# Binding 21K: loop, helix and tail contacts

A phenylalanine ends the chain of our target, 21K from Gammaproteobacteria, offering an aromatic ring to a 91-residue minibinder. All structures and binding changes here come from computation, and none was confirmed by experiment.

Target sequence: MDSSQLPKLGEGDYYWKDLMGCQVVTTEGYGLGKVIDMMETGSNDVLVIKANLKDAFGIKERLVPFLDGQVIKKVDLATRTIEVDWDPGF

Starting binder: QRPVRRNPAGNGGFMNEQERIDYIKTLAEILVRLGADAVLRSDLEEISRELSSRLRYQMRKEPQIFGERDIELGFRLLMMKILEYRRRYLQ

The predicted pose of the binder on its target:
Amino acid sequence: MDSSQLPKLGEGDYYWKDLMGCQVVTTEGYGLGKVIDMMETGSNDVLVIKANLKDAFGIKERLVPFLDGQVIKKVDLATRTIEVDWDPGF
Amino acid sequence: QRPVRRNPAGNGGFMNEQERIDYIKTLAEILVRLGADAVLRSDLEEISRELSSRLRYQMRKEPQIFGERDIELGFRLLMMKILEYRRRYLQ
Repeated sequence: MDSSQLPKLGEGDYYWKDLMGCQVVTTEGYGLGKVIDMMETGSNDVLVIKANLKDAFGIKERLVPFLDGQVIKKVDLATRTIEVDWDPGF
Repeated sequence: QRPVRRNPAGNGGFMNEQERIDYIKTLAEILVRLGADAVLRSDLEEISRELSSRLRYQMRKEPQIFGERDIELGFRLLMMKILEYRRRYLQ
């Protein structure tokens, strides 16, 4: 079943598949990488982000909690971009 | 096909107490996942320092939301997650 046949979510809600492949950038402009998976925690879901090859912090994978407002500042599915307030060294 | 679980939207960015606790629980889960080998070896000094460092960062950013009580809460929640992880993966 393709995504056009899924129930529509409320405004600001997302399916996991809609976030796959999104570029993740910090509010200060640093590219954290690309969403490759989601992690369940029993509370909030967590973005699993593959870092860019020449990451300035030597990080290969980042785990960023999907906390709307506090961490997740913007999700733009038209541009496939997620803006987050997150320390890139984390 | 799975909807993302997230904080309720539209409350102006102000965390209530349960949302703060959920943030700290999620952070503890992340740290146990990142430090799984150290957790199984009971080598907990670095993971504990990382938790306090991350919580003190939040205290500097949002001092009206996070305080010293969250450091204590964070260590309790981290220990619960560590023990749960060890119970699951040690015989």

At the start, the binder's N-terminal loop runs along target Y14, Y15 and W16. Its helix 1 covers target V46, L63 and P65, and its helix 2 reaches that terminal phenylalanine, F90. Every substitution is in the binder, and each mutant is built from and compared with the incumbent, the best design so far.

## The N-terminal loop and helix 2

True or false: relative to the starting design, F14Q would favor binding.

Prediction: False; binding is about the same. Neither side chain at this loop position holds a steady contact with the target, so the ring seems dispensable. The starting design remains the incumbent.

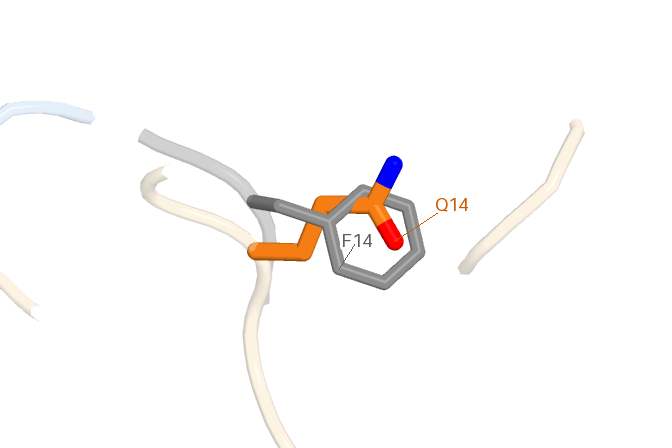
F14Q, with no target residue near enough to draw; close-ups show the old side chain gray, the new one orange and target residues blue. Only one of the repeated predictions is pictured each time, with dashes for its possible hydrogen bonds; the text follows the consensus of the predictions, so the two can differ.

Indicate whether R5L raises, lowers or preserves binding.

Prediction: Preserves it, roughly. In the loop, R5 hydrogen-bonds with target D45. Leucine instead makes a backbone bond with target Y14 and rests against L19, M38, D45 and F66, while binder V4 loses Y14 and M38. This looks like an even trade, and it is not adopted.

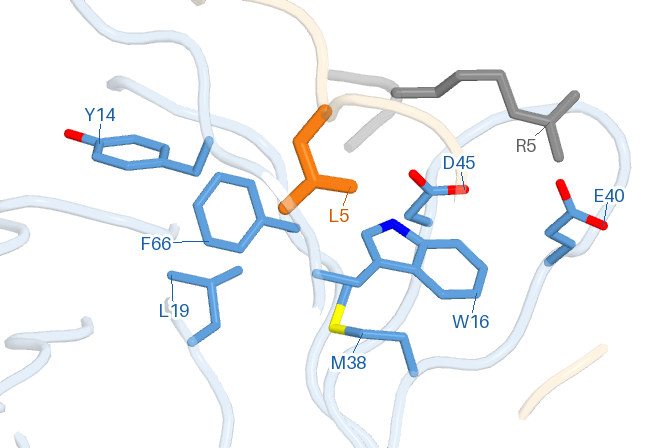
R5L with target Y14, L19, M38, D45 and F66.

If we make E45N, do we lose affinity?

Prediction: No, we gain a great deal. Position 45, in helix 2, has no steady target contact before or after. Elsewhere, binder T26 engages target N44 more fully and binder Q58 replaces R54 against target F90, while binder K61 loses its salt bridge to target D85. These changes do not clearly explain the gain, though removing a negative charge may suit an acidic target. This mutant becomes the incumbent.

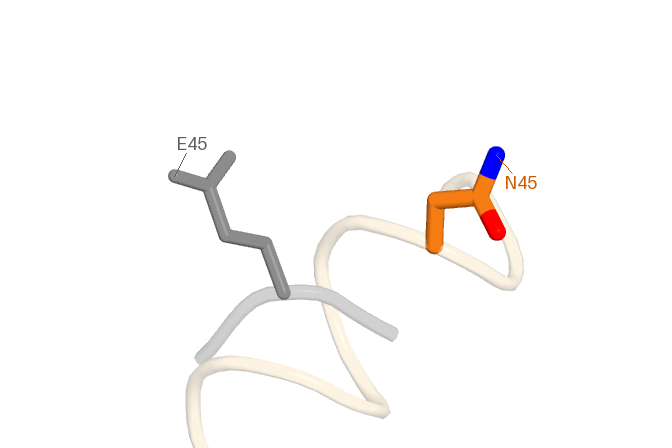
E45N, with the old binder laid onto the new pose and no target residue near enough to draw.

True or false: R6Y would favor binding over the incumbent.

Prediction: False; binding is essentially unaffected. Loop residue R6 forms salt bridges with target D13 and D68 and bonds to the G12 backbone. Tyrosine only grazes target F66, L67 and D68. Exposed salt bridges often contribute little, which may explain the tolerance. R6 stays.

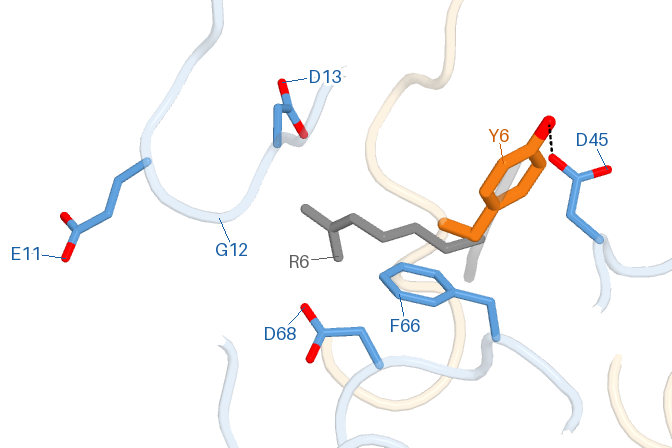
R6Y with target G12, D13, F66 and D68.

## Around the target's aromatic residues

Indicate whether P3I, R33Q and K61P together raise, lower or preserve binding.

Prediction: They lower it sharply. In the loop, I3 keeps proline's contacts with target L9 and Y15. In helix 1, R33 lies against target M39, whereas glutamine just brushes L63. P61 loses lysine's salt bridge, now with target D87, and may distort helix 2. The blame cannot be divided, and all three are dropped.

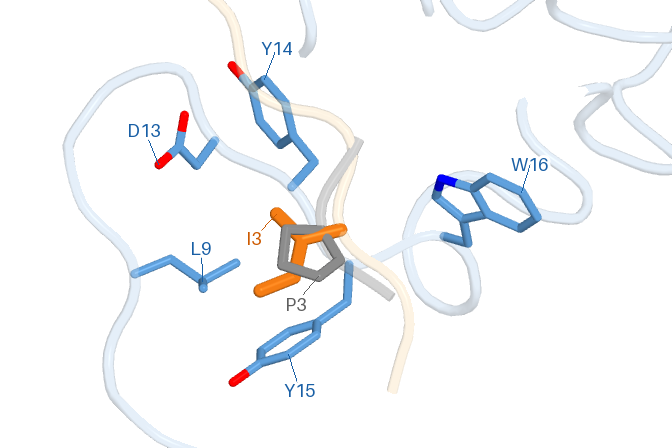
P3I with target L9, Y14, Y15 and W16.

If we make P3K, A9S and Q58F, do we lose affinity?

Prediction: No, we gain it. In the loop, K3 keeps target Y15 but loses L9, and position 9 stays out of steady contact. In helix 2, Q58 meets only target F90, while phenylalanine meets both W86 and F90; binder L27 also reaches F90. Aromatic packing is a plausible cause, but no substitution is isolated. All three enter the incumbent.

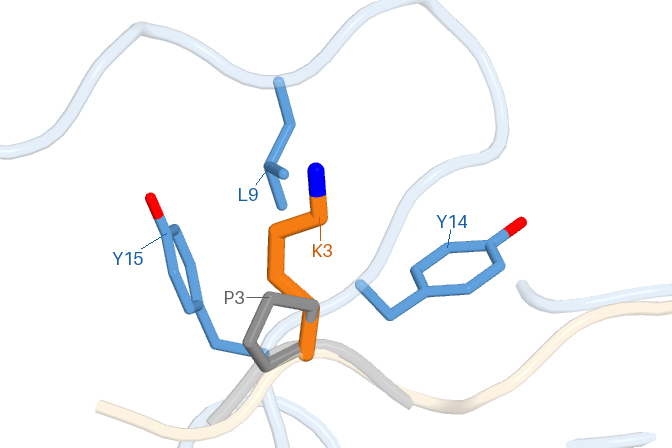
P3K with target L9, Y14 and Y15.

True or false: R2K would favor binding.

Prediction: False; binding hardly changes. Like arginine at this loop position, lysine lies against target W16, bonds to its backbone and forms a salt bridge with E40. Either long, positive side chain seems adequate, and R2 is retained.

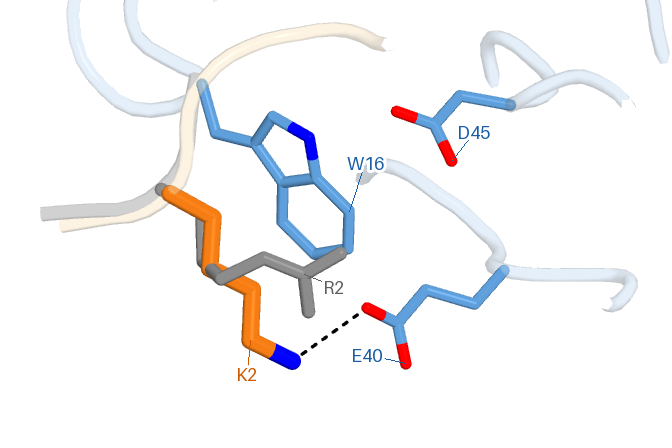
R2K with target W16, E40 and D45.

Indicate whether R5I, R54P and I65L raise, lower or preserve binding.

Prediction: They lower it. I5 trades hydrogen bonds with target G42, S43 and D45 for a backbone bond with Y14 and packing on W16, M38 and F66. P54 loses arginine's bond to the target F90 backbone and may bend helix 2. In the following loop, L65 keeps isoleucine's contact with target Q70. Proline is a reasonable but unproven suspect. The incumbent stands.

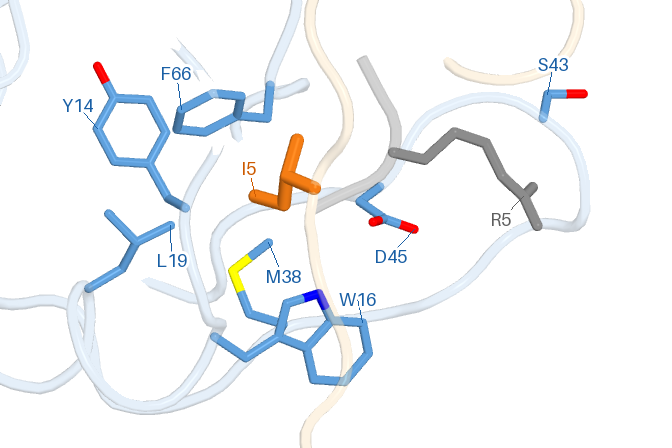
R5I with target Y14, W16, M38, S43 and F66.

If we make R2E, L27F and Y57A, do we lose affinity?

Prediction: Yes, affinity falls steeply. E2 keeps target W16 but replaces the salt bridge to E40 with a clash of like charges. In helix 1, F27 adds target W86 to leucine's F90 contact. In helix 2, A57 loses tyrosine's glancing contact with target D87. Repulsion may contribute, though it is not tested alone. None is kept.

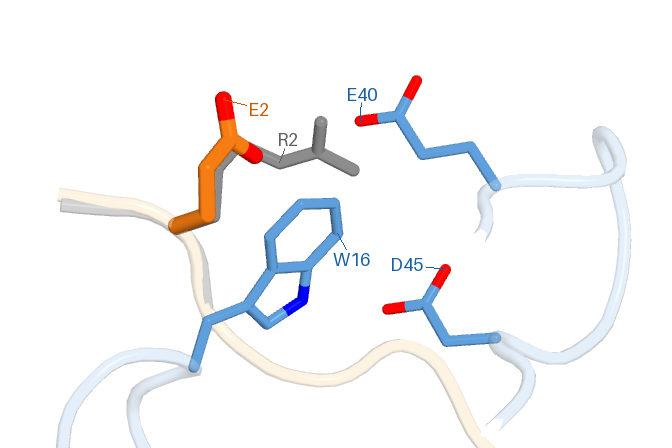
R2E with target W16, E40 and D45.

True or false: K3F, L34T and F58P would favor binding.

Prediction: False; they strongly disfavor it. F3 adds target L9 to Y15, and T34 in helix 1 still meets target L63. P58, however, gives up target W86 and F90 and is poorly suited to a helix. That loss could explain much of the decline, and the mutant is discarded.

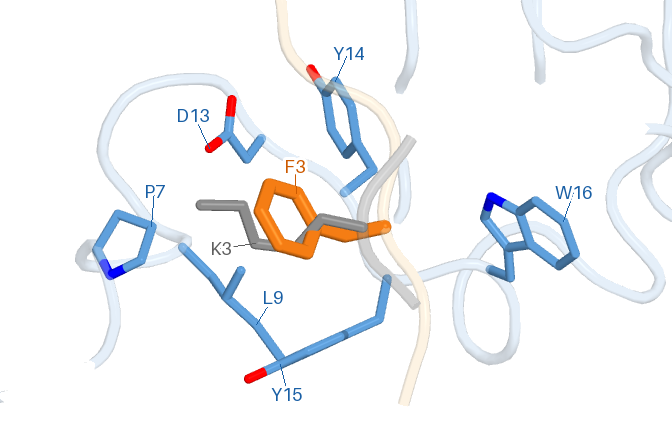
K3F with target L9, Y14, Y15 and W16.

## The binder's loops and the face of helix 1

Indicate whether N7R, D37E and Q64N raise, lower or preserve binding.

Prediction: They roughly preserve it. Loop residue N7 hydrogen-bonds to target N44, while arginine finds no steady partner. Positions 37 in helix 1 and 64 in a loop make no lasting contact in either form. The N7 bond appears expendable, and the incumbent is unchanged.

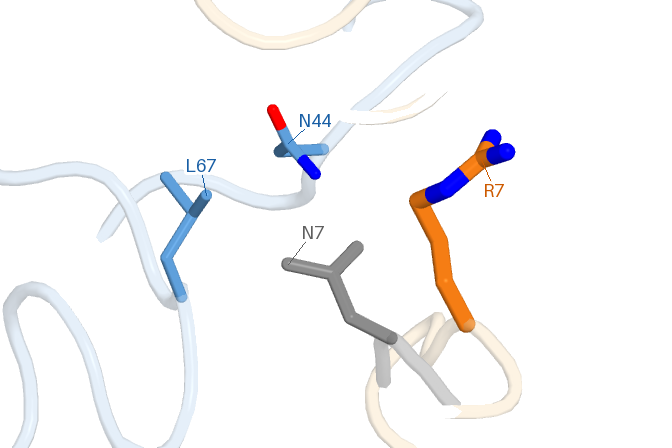
N7R with target N44 and L67.

If we make R5F, N7Y and R54V, do we lose affinity?

Prediction: Yes, affinity falls. F5 loses the bonds to target G42, S43 and D45 and, unlike leucine earlier, finds no replacement. Y7 exchanges target N44 for L67. V54 touches target F90 but cannot supply arginine's hydrogen bond. The losses may add up, and the set is dropped.

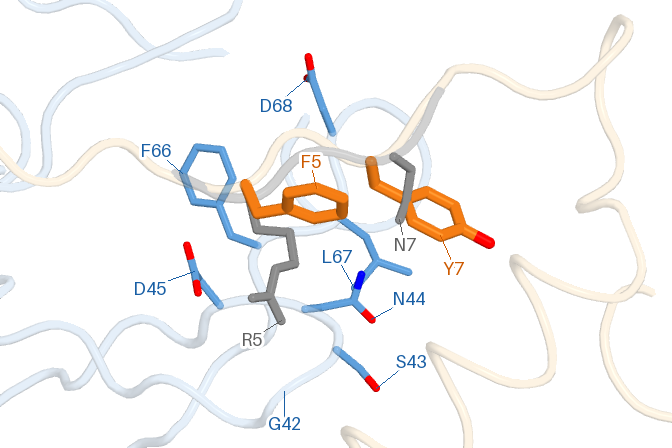
R5F and N7Y with target G42, S43, N44, D45 and L67.

True or false: I30F, F58L and I65T would favor binding.

Prediction: False; they disfavor it heavily. In helix 1, I30 fits against target V46, L63 and P65; phenylalanine meets M39, E61 and L63 instead, and the binder shifts. L58 loses target F90 and only skims W86, while T65 loses target Q70. Several contacts deteriorate together, so no single cause emerges. The incumbent holds.

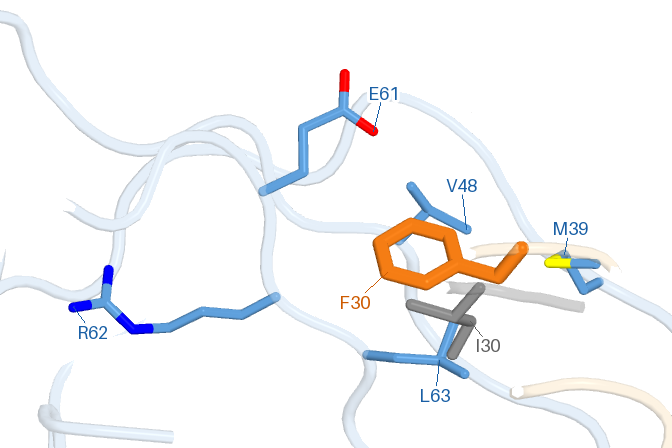
I30F with target M39, E61 and L63, the old binder laid onto the new pose.

Indicate whether S9G raises, lowers or preserves binding.

Prediction: Preserves it, more or less. Serine has no steady contact, while glycine, perhaps by loosening the loop, makes a backbone bond with target D68. Binder T26 meanwhile loses its bond to the target N44 backbone, possibly cancelling the benefit. S9 stays.

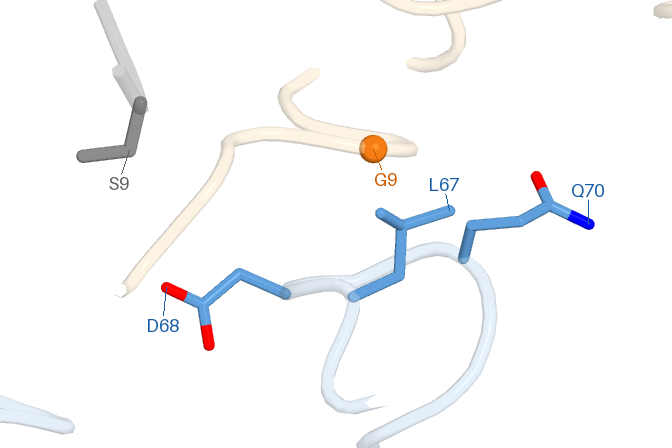
S9G with target L67, D68 and Q70, the old binder laid onto the new pose.

If we make R2E, I30R and K61R, do we lose affinity?

Prediction: Yes, by a large margin. E2 again faces the like charge of target E40. R30 keeps only L63 of isoleucine's three target partners, and the binder moves. R61 retains the salt bridge to target D87. The two poorly matched charges are the likelier causes, and nothing carries forward.

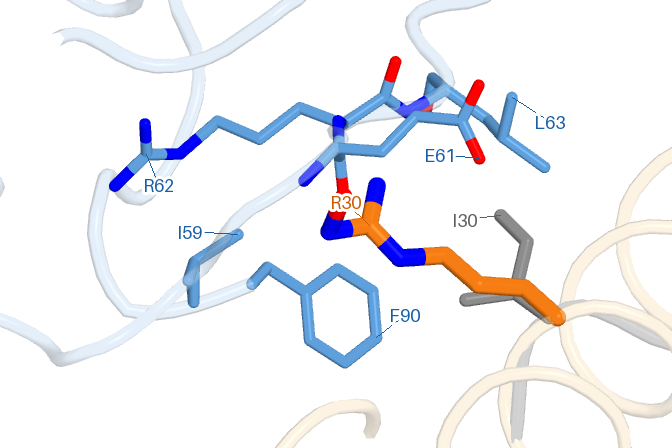
I30R with target E61, R62 and L63, the old binder laid onto the new pose.

True or false: M15L, D37E and Y57R would favor binding.

Prediction: False; binding stays about level. Loop residue M15 scarcely reaches target Q70, whereas leucine rests on L67 and Q70. E37 remains out of contact, and R57 loses a faint contact with target D87. The added packing brings no evident benefit, so the incumbent remains.

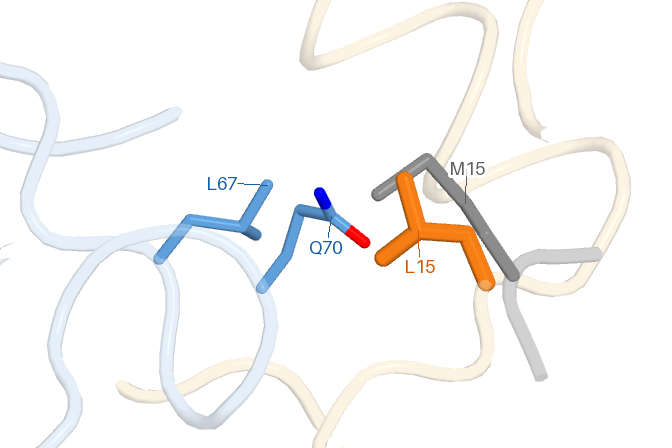
M15L with target L67 and Q70.

Indicate whether R5L, N7Q and Y23H raise, lower or preserve binding.

Prediction: They lower it. L5 again turns toward target L19, M38 and F66. Q7 leaves target N44 for G12, D13 and D68, while H23 in helix 1 keeps target L67. The binder shifts, and its K3 takes over R2's backbone bond with target W16. Since R5L alone is neutral in an earlier design, the other substitutions or the combination may be responsible. None is adopted.

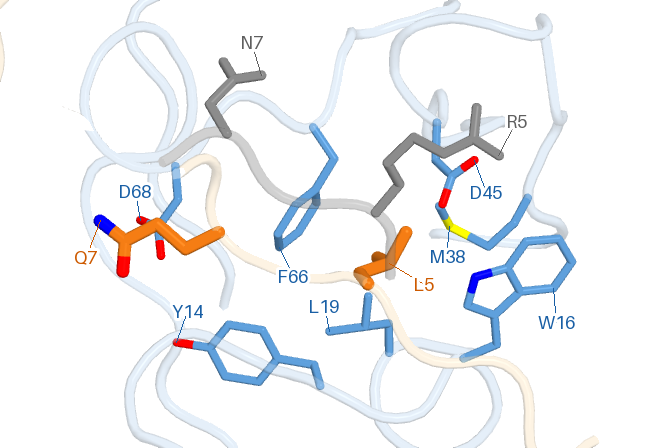
R5L and N7Q with target Y14, W16, L19, M38, F66 and D68.

If we make I30W, do we lose affinity?

Prediction: Yes, affinity falls. Tryptophan keeps target L63 but exchanges V46 and P65 for M39 and V48. The binder shifts, and its D22 and Y23 lose target S43 and L67. This lone substitution suggests that the patch suits a compact hydrophobic side chain, consistent with the mutants carrying I30F and I30R. I30 stays.

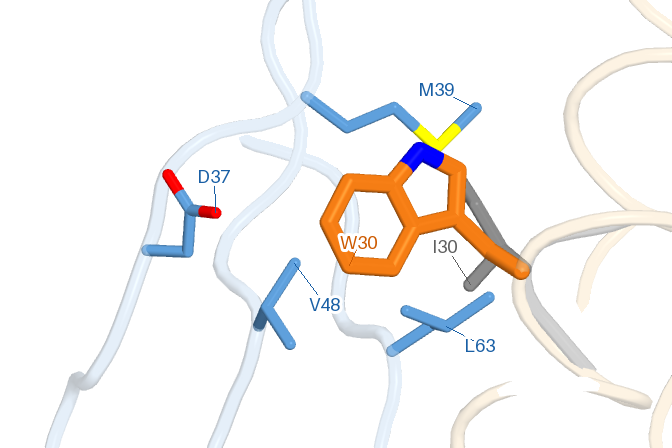
I30W with target M39, V48 and L63, the old binder laid onto the new pose.

## What the target wants

The best design carries P3K, A9S, E45N and Q58F. It is predicted to bind far better than the start, with a confidently modelled interface.

Final binder: QRKVRRNPSGNGGFMNEQERIDYIKTLAEILVRLGADAVLRSDLNEISRELSSRLRYFMRKEPQIFGERDIELGFRLLMMKILEYRRRYLQ

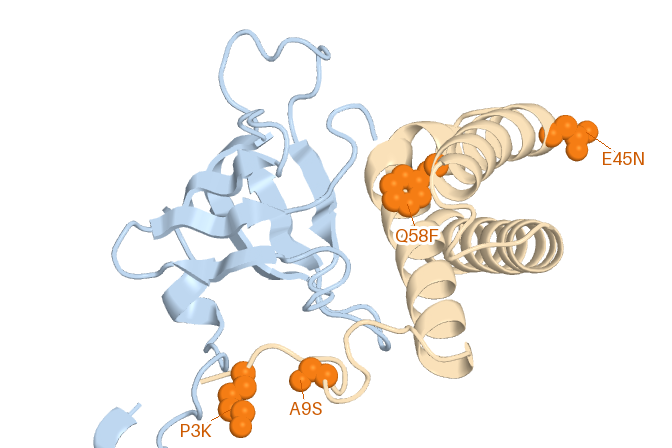
The final complex, with the target pale blue, the binder pale orange and side chains that differ from the start as orange spheres.

The predictions favor three contact regions. In the binder's N-terminal loop, position 2 suits arginine or lysine beside target W16 and E40, and V4 pairs with the target Y14 backbone. In helix 1, a compact I30 fits target V46, L63 and P65, with T26 bonding to target N44. In helix 2, they favor an aromatic residue at 58 against target W86 and F90, with R54 bonding to the F90 backbone, though this evidence comes from combined substitutions. Asparagine is strongly preferred to glutamate at 45, despite making no steady contact.

Binder positions 6, 9, 14 and 37 tolerate the changes tried. The predictions argue against bulk at 30 and, less directly, against charge there, glutamate at 2 and proline in helix 2.